Target, an AB hydrolase-1 domain-containing protein from Actinomycetes: MAIFEELAGTLSGASSDQPPLLLLHGLTFDRRQWAPLLAELPGRRVLTLDLPGHGQSPSQKSYRMPVVVDLIQRAVDAAGLDAPIIVGHSIGGLIATTYAARFPARGVVNLDQPLLPGPFGRVIRDAESTLRGPGWRAVWEGLLDGMGVEALPTAAWSLVERTSRPRADLLLGYWEEILRSSDEEIEEQRRKDLTALADKQVGYRWVTARQPAPEYEQWLRGLLPDVDVIVMEGGHFPHLAYPEEVAKLL

Starting design, a 67-residue minibinder: IVEQLFNELERLKEEYYKLPNTTENTVPFKYKVFWALEKFIGDNAKKLTKEDLKEIFDLFEEALKAR

Computed backbone of the complex, before any changes:
Amino acid sequence: MAIFEELAGTLSGASSDQPPLLLLHGLTFDRRQWAPLLAELPGRRVLTLDLPGHGQSPSQKSYRMPVVVDLIQRAVDAAGLDAPIIVGHSIGGLIATTYAARFPARGVVNLDQPLLPGPFGRVIRDAESTLRGPGWRAVWEGLLDGMGVEALPTAAWSLVERTSRPRADLLLGYWEEILRSSDEEIEEQRRKDLTALADKQVGYRWVTARQPAPEYEQWLRGLLPDVDVIVMEGGHFPHLAYPEEVAKLL
Amino acid sequence: IVEQLFNELERLKEEYYKLPNTTENTVPFKYKVFWALEKFIGDNAKKLTKEDLKEIFDLFEEALKAR
């Protein structure tokens, strides 16, 4: 473990012809989630980070997307990675998308994160008062119960359990965009980000657990004509359920 | 085809109404409604029209207001 500016992480492997990887875990987890995937990538140059306020990374006053992405960029510079492929799980996939719109990146692999909040955003907004009160943990536990954890191999299921460290400030902080912005404002920001990715010719792969709604897929392909949409059934954790198949995308 | 989603949401509401109206019961119910919606859309994505999707989202909003 090392500290890259303000973020804890692990830099491993050696420089090669293959682009280096940056791996960004999902909300409440930490960089340990990547262990099964890393086993499929021997020798690859990889930076794993604990997101701001997660794992061994210090808490922050803000978890707004610009703050999070700036801290990650400083960590990438401190690690000496040049234009990585960014693999993001869940909210880490949204973070990866935002990072690649603003900073040098070879590509994005988004693991199961729709870029528009949709019905999920409606549920989170409805839960805000609960999140701000003593019942906040129920909001996270309810979401986790539906993520398909029981369908994972036993070791992977145990990894999800051991790495989940929810806090009310993390949930409120990382969901601030959903809680404070309209769907129209969020879509406008995503259009700017995706247009920037397309203009820069950043490769984009979206691994999704279910066939997407047609209108969402059309929206995504309209902004990213070359996007690769890959359905991997088996729940919200494709890097745990199919580490070999995910590795082939990298 | 949308009738299948309506029936599933009604089943979830019947289970929910058997429980006290508390945060510990309401929050899981709302996630179950969300996942039922996501599963139905995923299973039927190629068959759903714009009109179907409007009705589906109306059913979702009604279910979220169950209490």
């Amino acid at each position: 473990m090392a500290i890259f500016e303000e973020l804890a992480g692990t830099l491993s492997g050696a420089s090669s012809d293959q682009p280096p990887l940056l791996l960004l875990h999902g909300l409440t987890f930490d960089r340990r989630q990547w262990a099964p995937l890393l086993a499929e990538l021997p020798g690859r140059r990889v930076l794993t980070l604990d997101l701001p306020g997660h794992g061994q990374s210090p808490s922050q006053k803000s978890y707004r997307m610009p703050v999070v992405v700036d801290l990650i960029q400083r960590a990438v510079d401190a690690a000496g990675l040049d234009a990585p492929i960014i693999v993001g799980h869940s909210i880490g996939g949204l973070i990866a998308t935002t990072y690649a719109a603003r900073f040098p990146a070879r590509g994005v692999v988004n693991l199961d994160q729709p870029l528009l909040p949709g019905p999920f955003g409606r549920v989170i907004r409805d839960a805000e008062s609960t999140l701000r009160g003593p019942g906040w943990r129920a909001v996270w536990e309810g979401l986790l119960d539906g993520m398909g954890v029981e369908a994972l191999p036993t070791a992977a299921w145990s990894l999800v359990e051991r790495t989940s460290r929810p806090r009310a400030d993390l949930l409120l902080g990382y969901w601030e965009e959903i809680l404070r912005s309209s769907d129209e404002e969020i879509e406008e920001q995503r259009r700017k980000d995706l247009t920037a990715l397309a203009d820069k010719q950043v490769g984009y792969r979206w691994v999704t657990a279910r066939q997407p709604a047609p209108e969402y897929e059309q929206w995504l392909r309209g902004l990213l004509p070359d996007v690769d949409v890959i359905v991997m059934e088996g729940g919200h954790f494709p890097h745990l359920a199919y580490p070999e198949e995910v590795a082939k995308l990298l | 085809i949308v009738e299948q989603l309506f029936n599933e949401l009604e089943r979830l509401k019947e289970e929910y109404y058997k429980l006290p109206n508390t945060t510990e019961n309401t929050v899981p119910f709302k996630y179950k409604v969300f996942w039922a919606l996501e599963k139905f859309i995923g299973d039927n994505a190629k068959k759903l029209t714009k009109e179907d999707l409007k009705e589906i989202f109306d059913l979702f909003e009604e279910a979220l207001k169950a209490r």

The site spans the target's mostly helical stretch from P119 to M147 and a segment around R210 to E215, which the binder faces with helices 2 and 3. Residues numbered above 100 are the target's, and the rest are the binder's. All structures and binding effects here are computed, not measured. Each mutant is compared with its parent, the best design so far.

## Mutant 1: K65Q

Q: K65, on binder helix 3, only grazes the target's R122. Does K65Q reduce the binder's predicted affinity?

A: No, it leaves it about as is, and the parent stays. Q65 also grazes R122, so this position probably contributes little with either side chain.

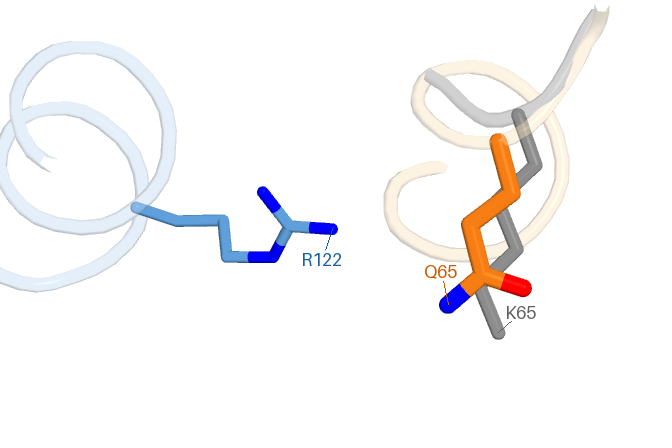
K65Q beside target R122, with the old side chain gray, the new one orange and target residues blue. Each close-up shows one of several predicted models, with close polar atoms joined by dashes; the text goes by what most predictions agree on, which may be fewer bonds.

## Mutant 2: L53K

Q: L53, on helix 3, rests against the target's E215. In which direction does L53K push predicted binding?

A: Downward, so leucine stays. Lysine could in principle pair with glutamate, but K53 cannot be placed reliably, which leaves the cause uncertain.

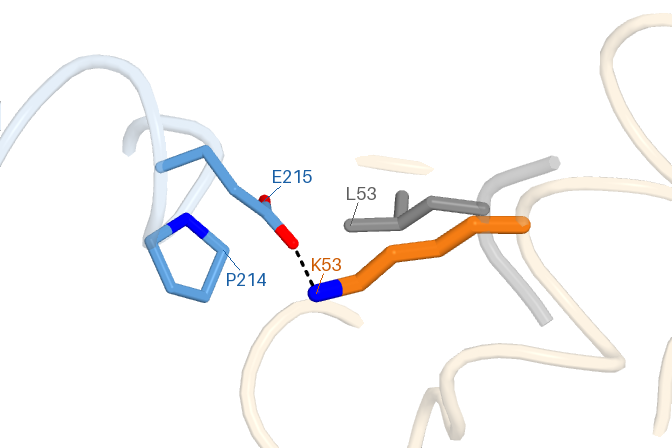
L53K with target P214 and E215.

## Mutant 3: L64A

Q: L64, on helix 3, lies against the target's R122 and V123. Is the L64A mutant predicted to bind worse than the parent?

A: No, it is roughly equivalent, and the parent is kept. A64 only brushes R122 and D126, suggesting that leucine's packing here is dispensable.

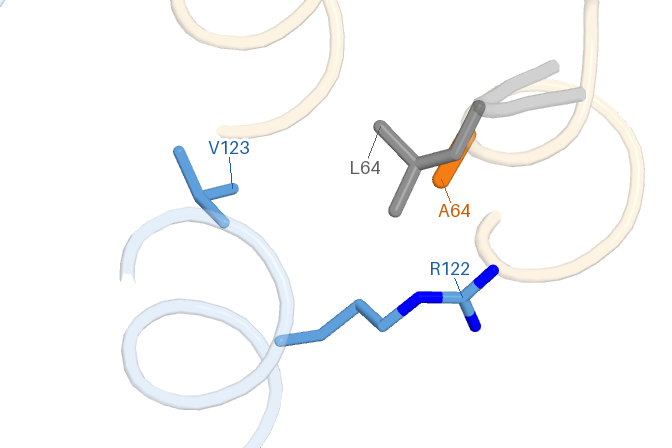
L64A with target R122 and V123.

## Mutant 4: T23P

Q: T23, on helix 2, just reaches the target's T130. Does T23P reduce the binder's predicted affinity?

A: No, it raises it, and this mutant becomes the parent. P23 settles against T130, while binder K30 loses its packing against D126 but keeps their salt bridge. The rigid ring may both supply a nonpolar contact and steady this early part of the helix.

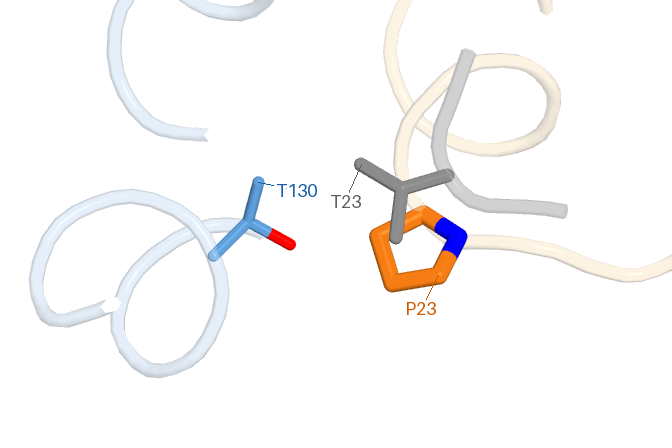
T23P with target T130.

## Mutant 5: K30F

Q: K30, on helix 2, forms a salt bridge with the target's D126. In which direction does K30F push modelled binding?

A: Steeply downward, so lysine stays. F30 lies against D126 but cannot balance its charge. Trading an ion pair for a nonpolar ring beside a carboxylate is the likely cost.

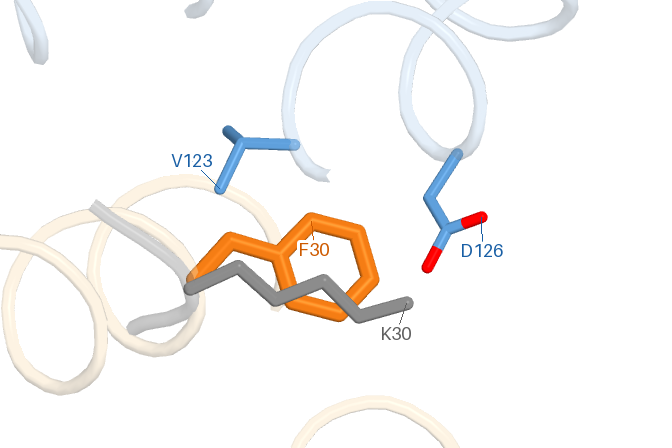
K30F with target V123 and D126.

## Mutant 6: A45H

Q: A45, on helix 2, sits against the target's Q211. Is the A45H mutant expected to bind worse than the parent?

A: Yes, it is worse, and it is set aside. H45 contacts both Q211 and P214, and binder L64 picks up V123. Despite the added contacts, the ring may be too bulky for a spot that suits a methyl group.

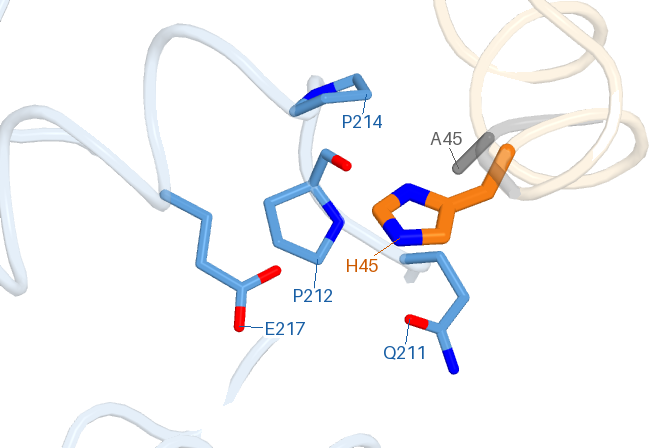
A45H with target Q211, P212, P214 and E217.

## Mutant 7: V27I

Q: V27, on helix 2, contacts the target's T130 and V139. Does V27I reduce the binder's computed affinity?

A: No, it leaves it much the same, and valine stays. I27 keeps V139 and trades T130 for A127, while binder L64 gains V123. This patch seems to accept either branched nonpolar side chain.

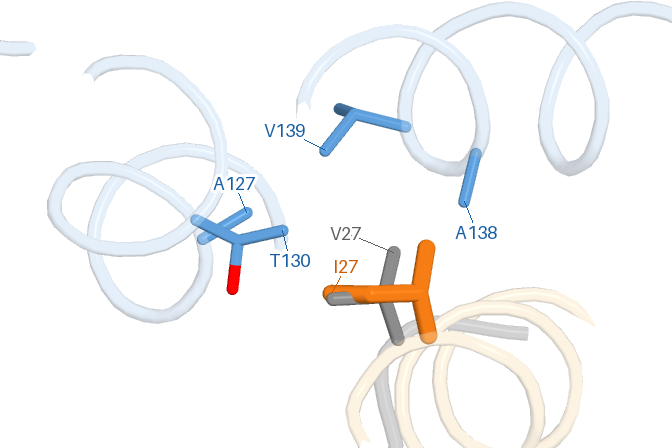
V27I with target A127, T130, A138 and V139.

## Mutant 8: E38W

Q: E38, on helix 2, lightly touches the target's R210. In which direction does E38W push predicted binding?

A: Sharply downward, so the change is dropped. W38 presses against P114 and R210. The large ring may crowd this area, and removing a negative charge near arginine may add to the penalty.

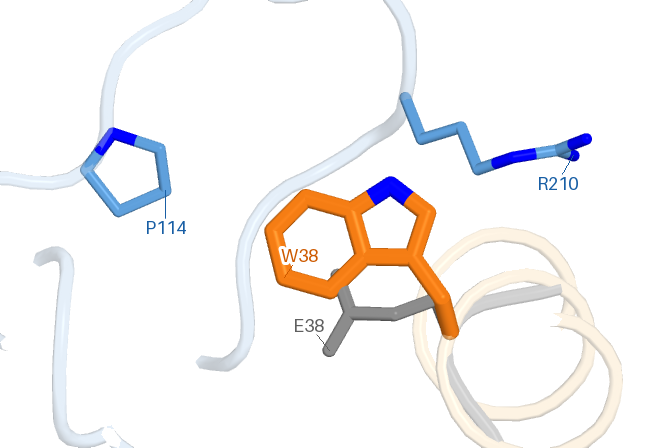
E38W with target P114 and R210.

## Mutant 9: W35Q

Q: W35, on helix 2, lies over the target's L143 and G146. Is the W35Q mutant predicted to bind worse than the parent?

A: Yes, it is worse, and tryptophan stays. Q35 still contacts G146 and hydrogen-bonds to its backbone, but gives up L143. Binder Y31 shifts toward F120 and G146, losing V123 and both its packing and hydrogen bond with V139, while binder P28 meets G142. Tryptophan probably covers nonpolar surface and also holds its neighbor in place.

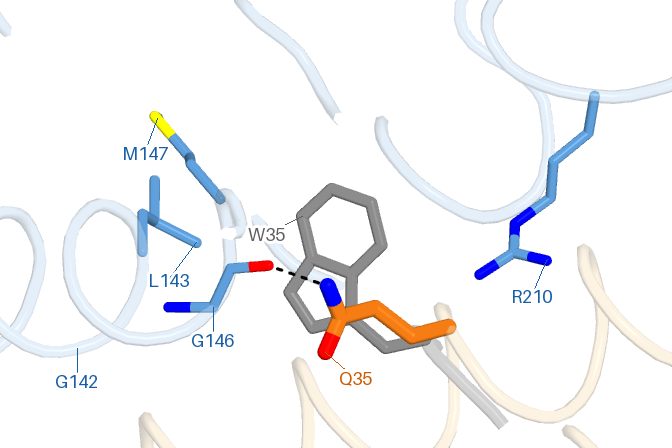
W35Q with target G142, L143, G146, M147 and R210.

## Mutant 10: F60Y

Q: F60, on helix 3, leans on the target's P119 and R122. Does F60Y reduce the binder's modelled affinity?

A: No, it leaves it about level, and the parent stands. Y60 stays against P119 and hydrogen-bonds to its backbone, but loses R122. The gain and loss may cancel.

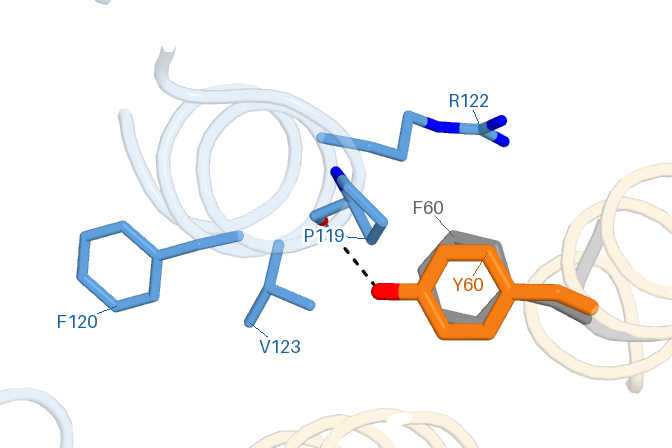
F60Y with target P119, F120, R122 and V123.

## Mutant 11: A45F

Q: The parent still has A45 of helix 2 against the target's Q211. In which direction does A45F push computed binding?

A: Far downward, so alanine stays. The position of F45 is uncertain, so its contacts offer no explanation. Taken with A45H, the result suggests there is little room for a ring here.

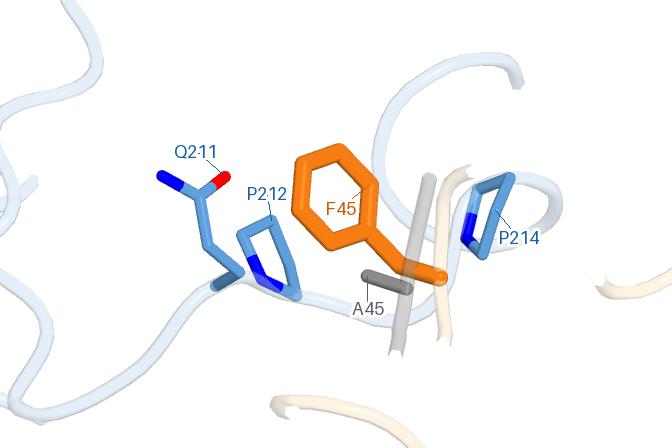
A45F with target Q211, P212 and P214.

## Mutant 12: P28L

Q: P28, on helix 2, makes no consistent contact with the target. Is the P28L mutant predicted to bind worse than the parent?

A: No, it is far better, and it becomes the parent, carrying T23P along. L28 only skims A138 and G142, and binder E24 now rests on A138. These modest contacts hardly explain so large a gain. Proline lacks the backbone NH that a helix interior needs, so leucine probably lets helix 2 form more regularly.

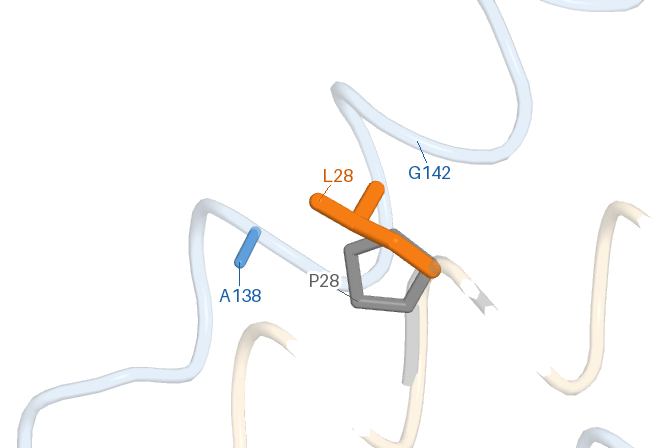
P28L with target A138 and G142.

## Mutant 13: L53K

Q: In the new parent, L53 of helix 3 still meets the target's E215. Does L53K reduce predicted affinity in this background?

A: Yes, it reduces it again, and leucine stays. K53 merely brushes P214 and E215, forming no salt bridge. Binder A45 gains P214, but binder F57 loses P119. Leucine may help seat helix 3 in a way that lysine cannot.

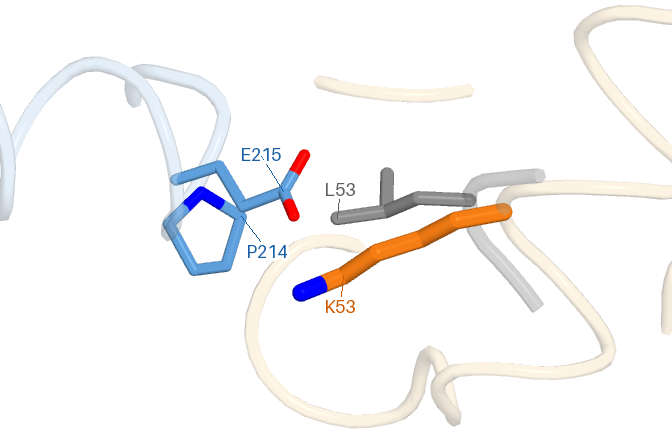
L53K with target P214 and E215.

## Mutant 14: F34G

Q: F34, on helix 2, nestles against the target's P119 and F120. In which direction does F34G push modelled binding?

A: Downward, so phenylalanine stays. G34 scarcely reaches F120. Binder Y31 and W35 both take up contact with F120, and W35 hydrogen-bonds to the G142 backbone, but this apparently cannot replace the missing ring. Glycine may also loosen the helix.

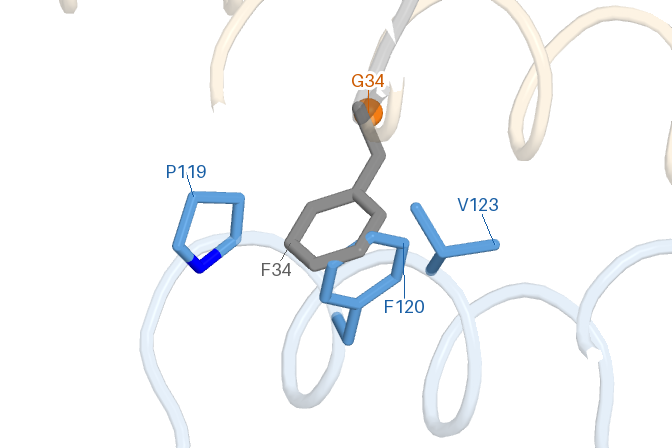
F34G with target P119, F120 and V123.

## Mutant 15: Y31F

Q: Y31, on helix 2, sits among the target's V123, V139, G142 and L143 and hydrogen-bonds to the V139 backbone. Is the Y31F mutant expected to bind worse than the parent?

A: No, it is better, and the change is kept. F31 loses the hydrogen bond but retains the packing and adds I124. Binder V27 gains A127, and binder L28 settles onto A138 and E141. In this nonpolar pocket, burying a hydroxyl probably costs more than its hydrogen bond repays.

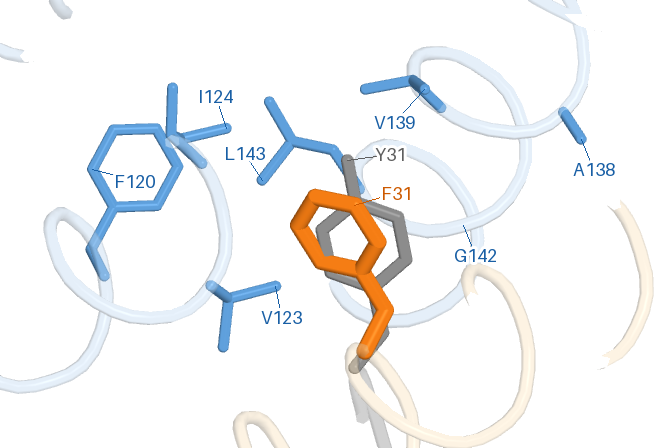
Y31F with target F120, V123, I124, A138, V139, G142 and L143.

## What the predictions favor

The best design combines T23P, P28L and Y31F and is predicted to bind far better than the start: IVEQLFNELERLKEEYYKLPNTPENTVLFKFKVFWALEKFIGDNAKKLTKEDLKEIFDLFEEALKAR

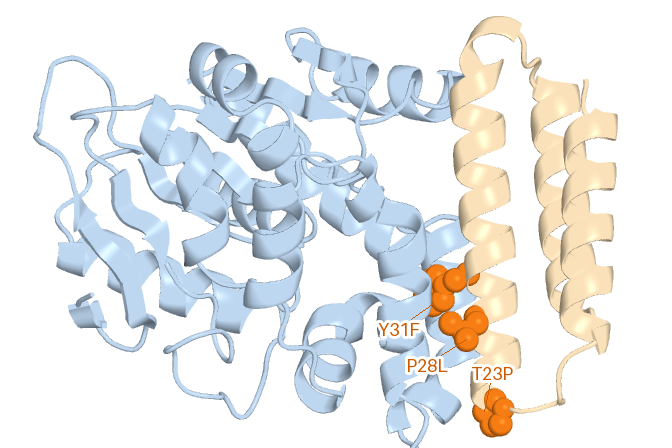
The final complex, with the target pale blue, the binder pale orange and side chains that differ from the start as orange spheres.

The final interface is modelled with confidence, and helix 2 carries most of it. The predictions favor an aromatic core: F31, without a hydroxyl, in the target pocket around V123, I124, V139 and L143, F34 against P119 and F120, and W35 over L143, G146 and M147. Around it, they favor K30 paired with target D126, proline at 23 against T130, helix-friendly leucine at 28, and valine or isoleucine at 27.

Helix 3 covers target P119 and R122 through F57, F60 and L64, with E61 forming a salt bridge to R122. It tolerates F60Y, L64A and K65Q individually, but prefers leucine to lysine at 53.

The predictions argue against proline at 28, rings at 45, tryptophan at 38, phenylalanine in place of K30, and shrinking the aromatics at 34 or 35. They favor side chains that match the local space and polarity over those that simply touch more of the target.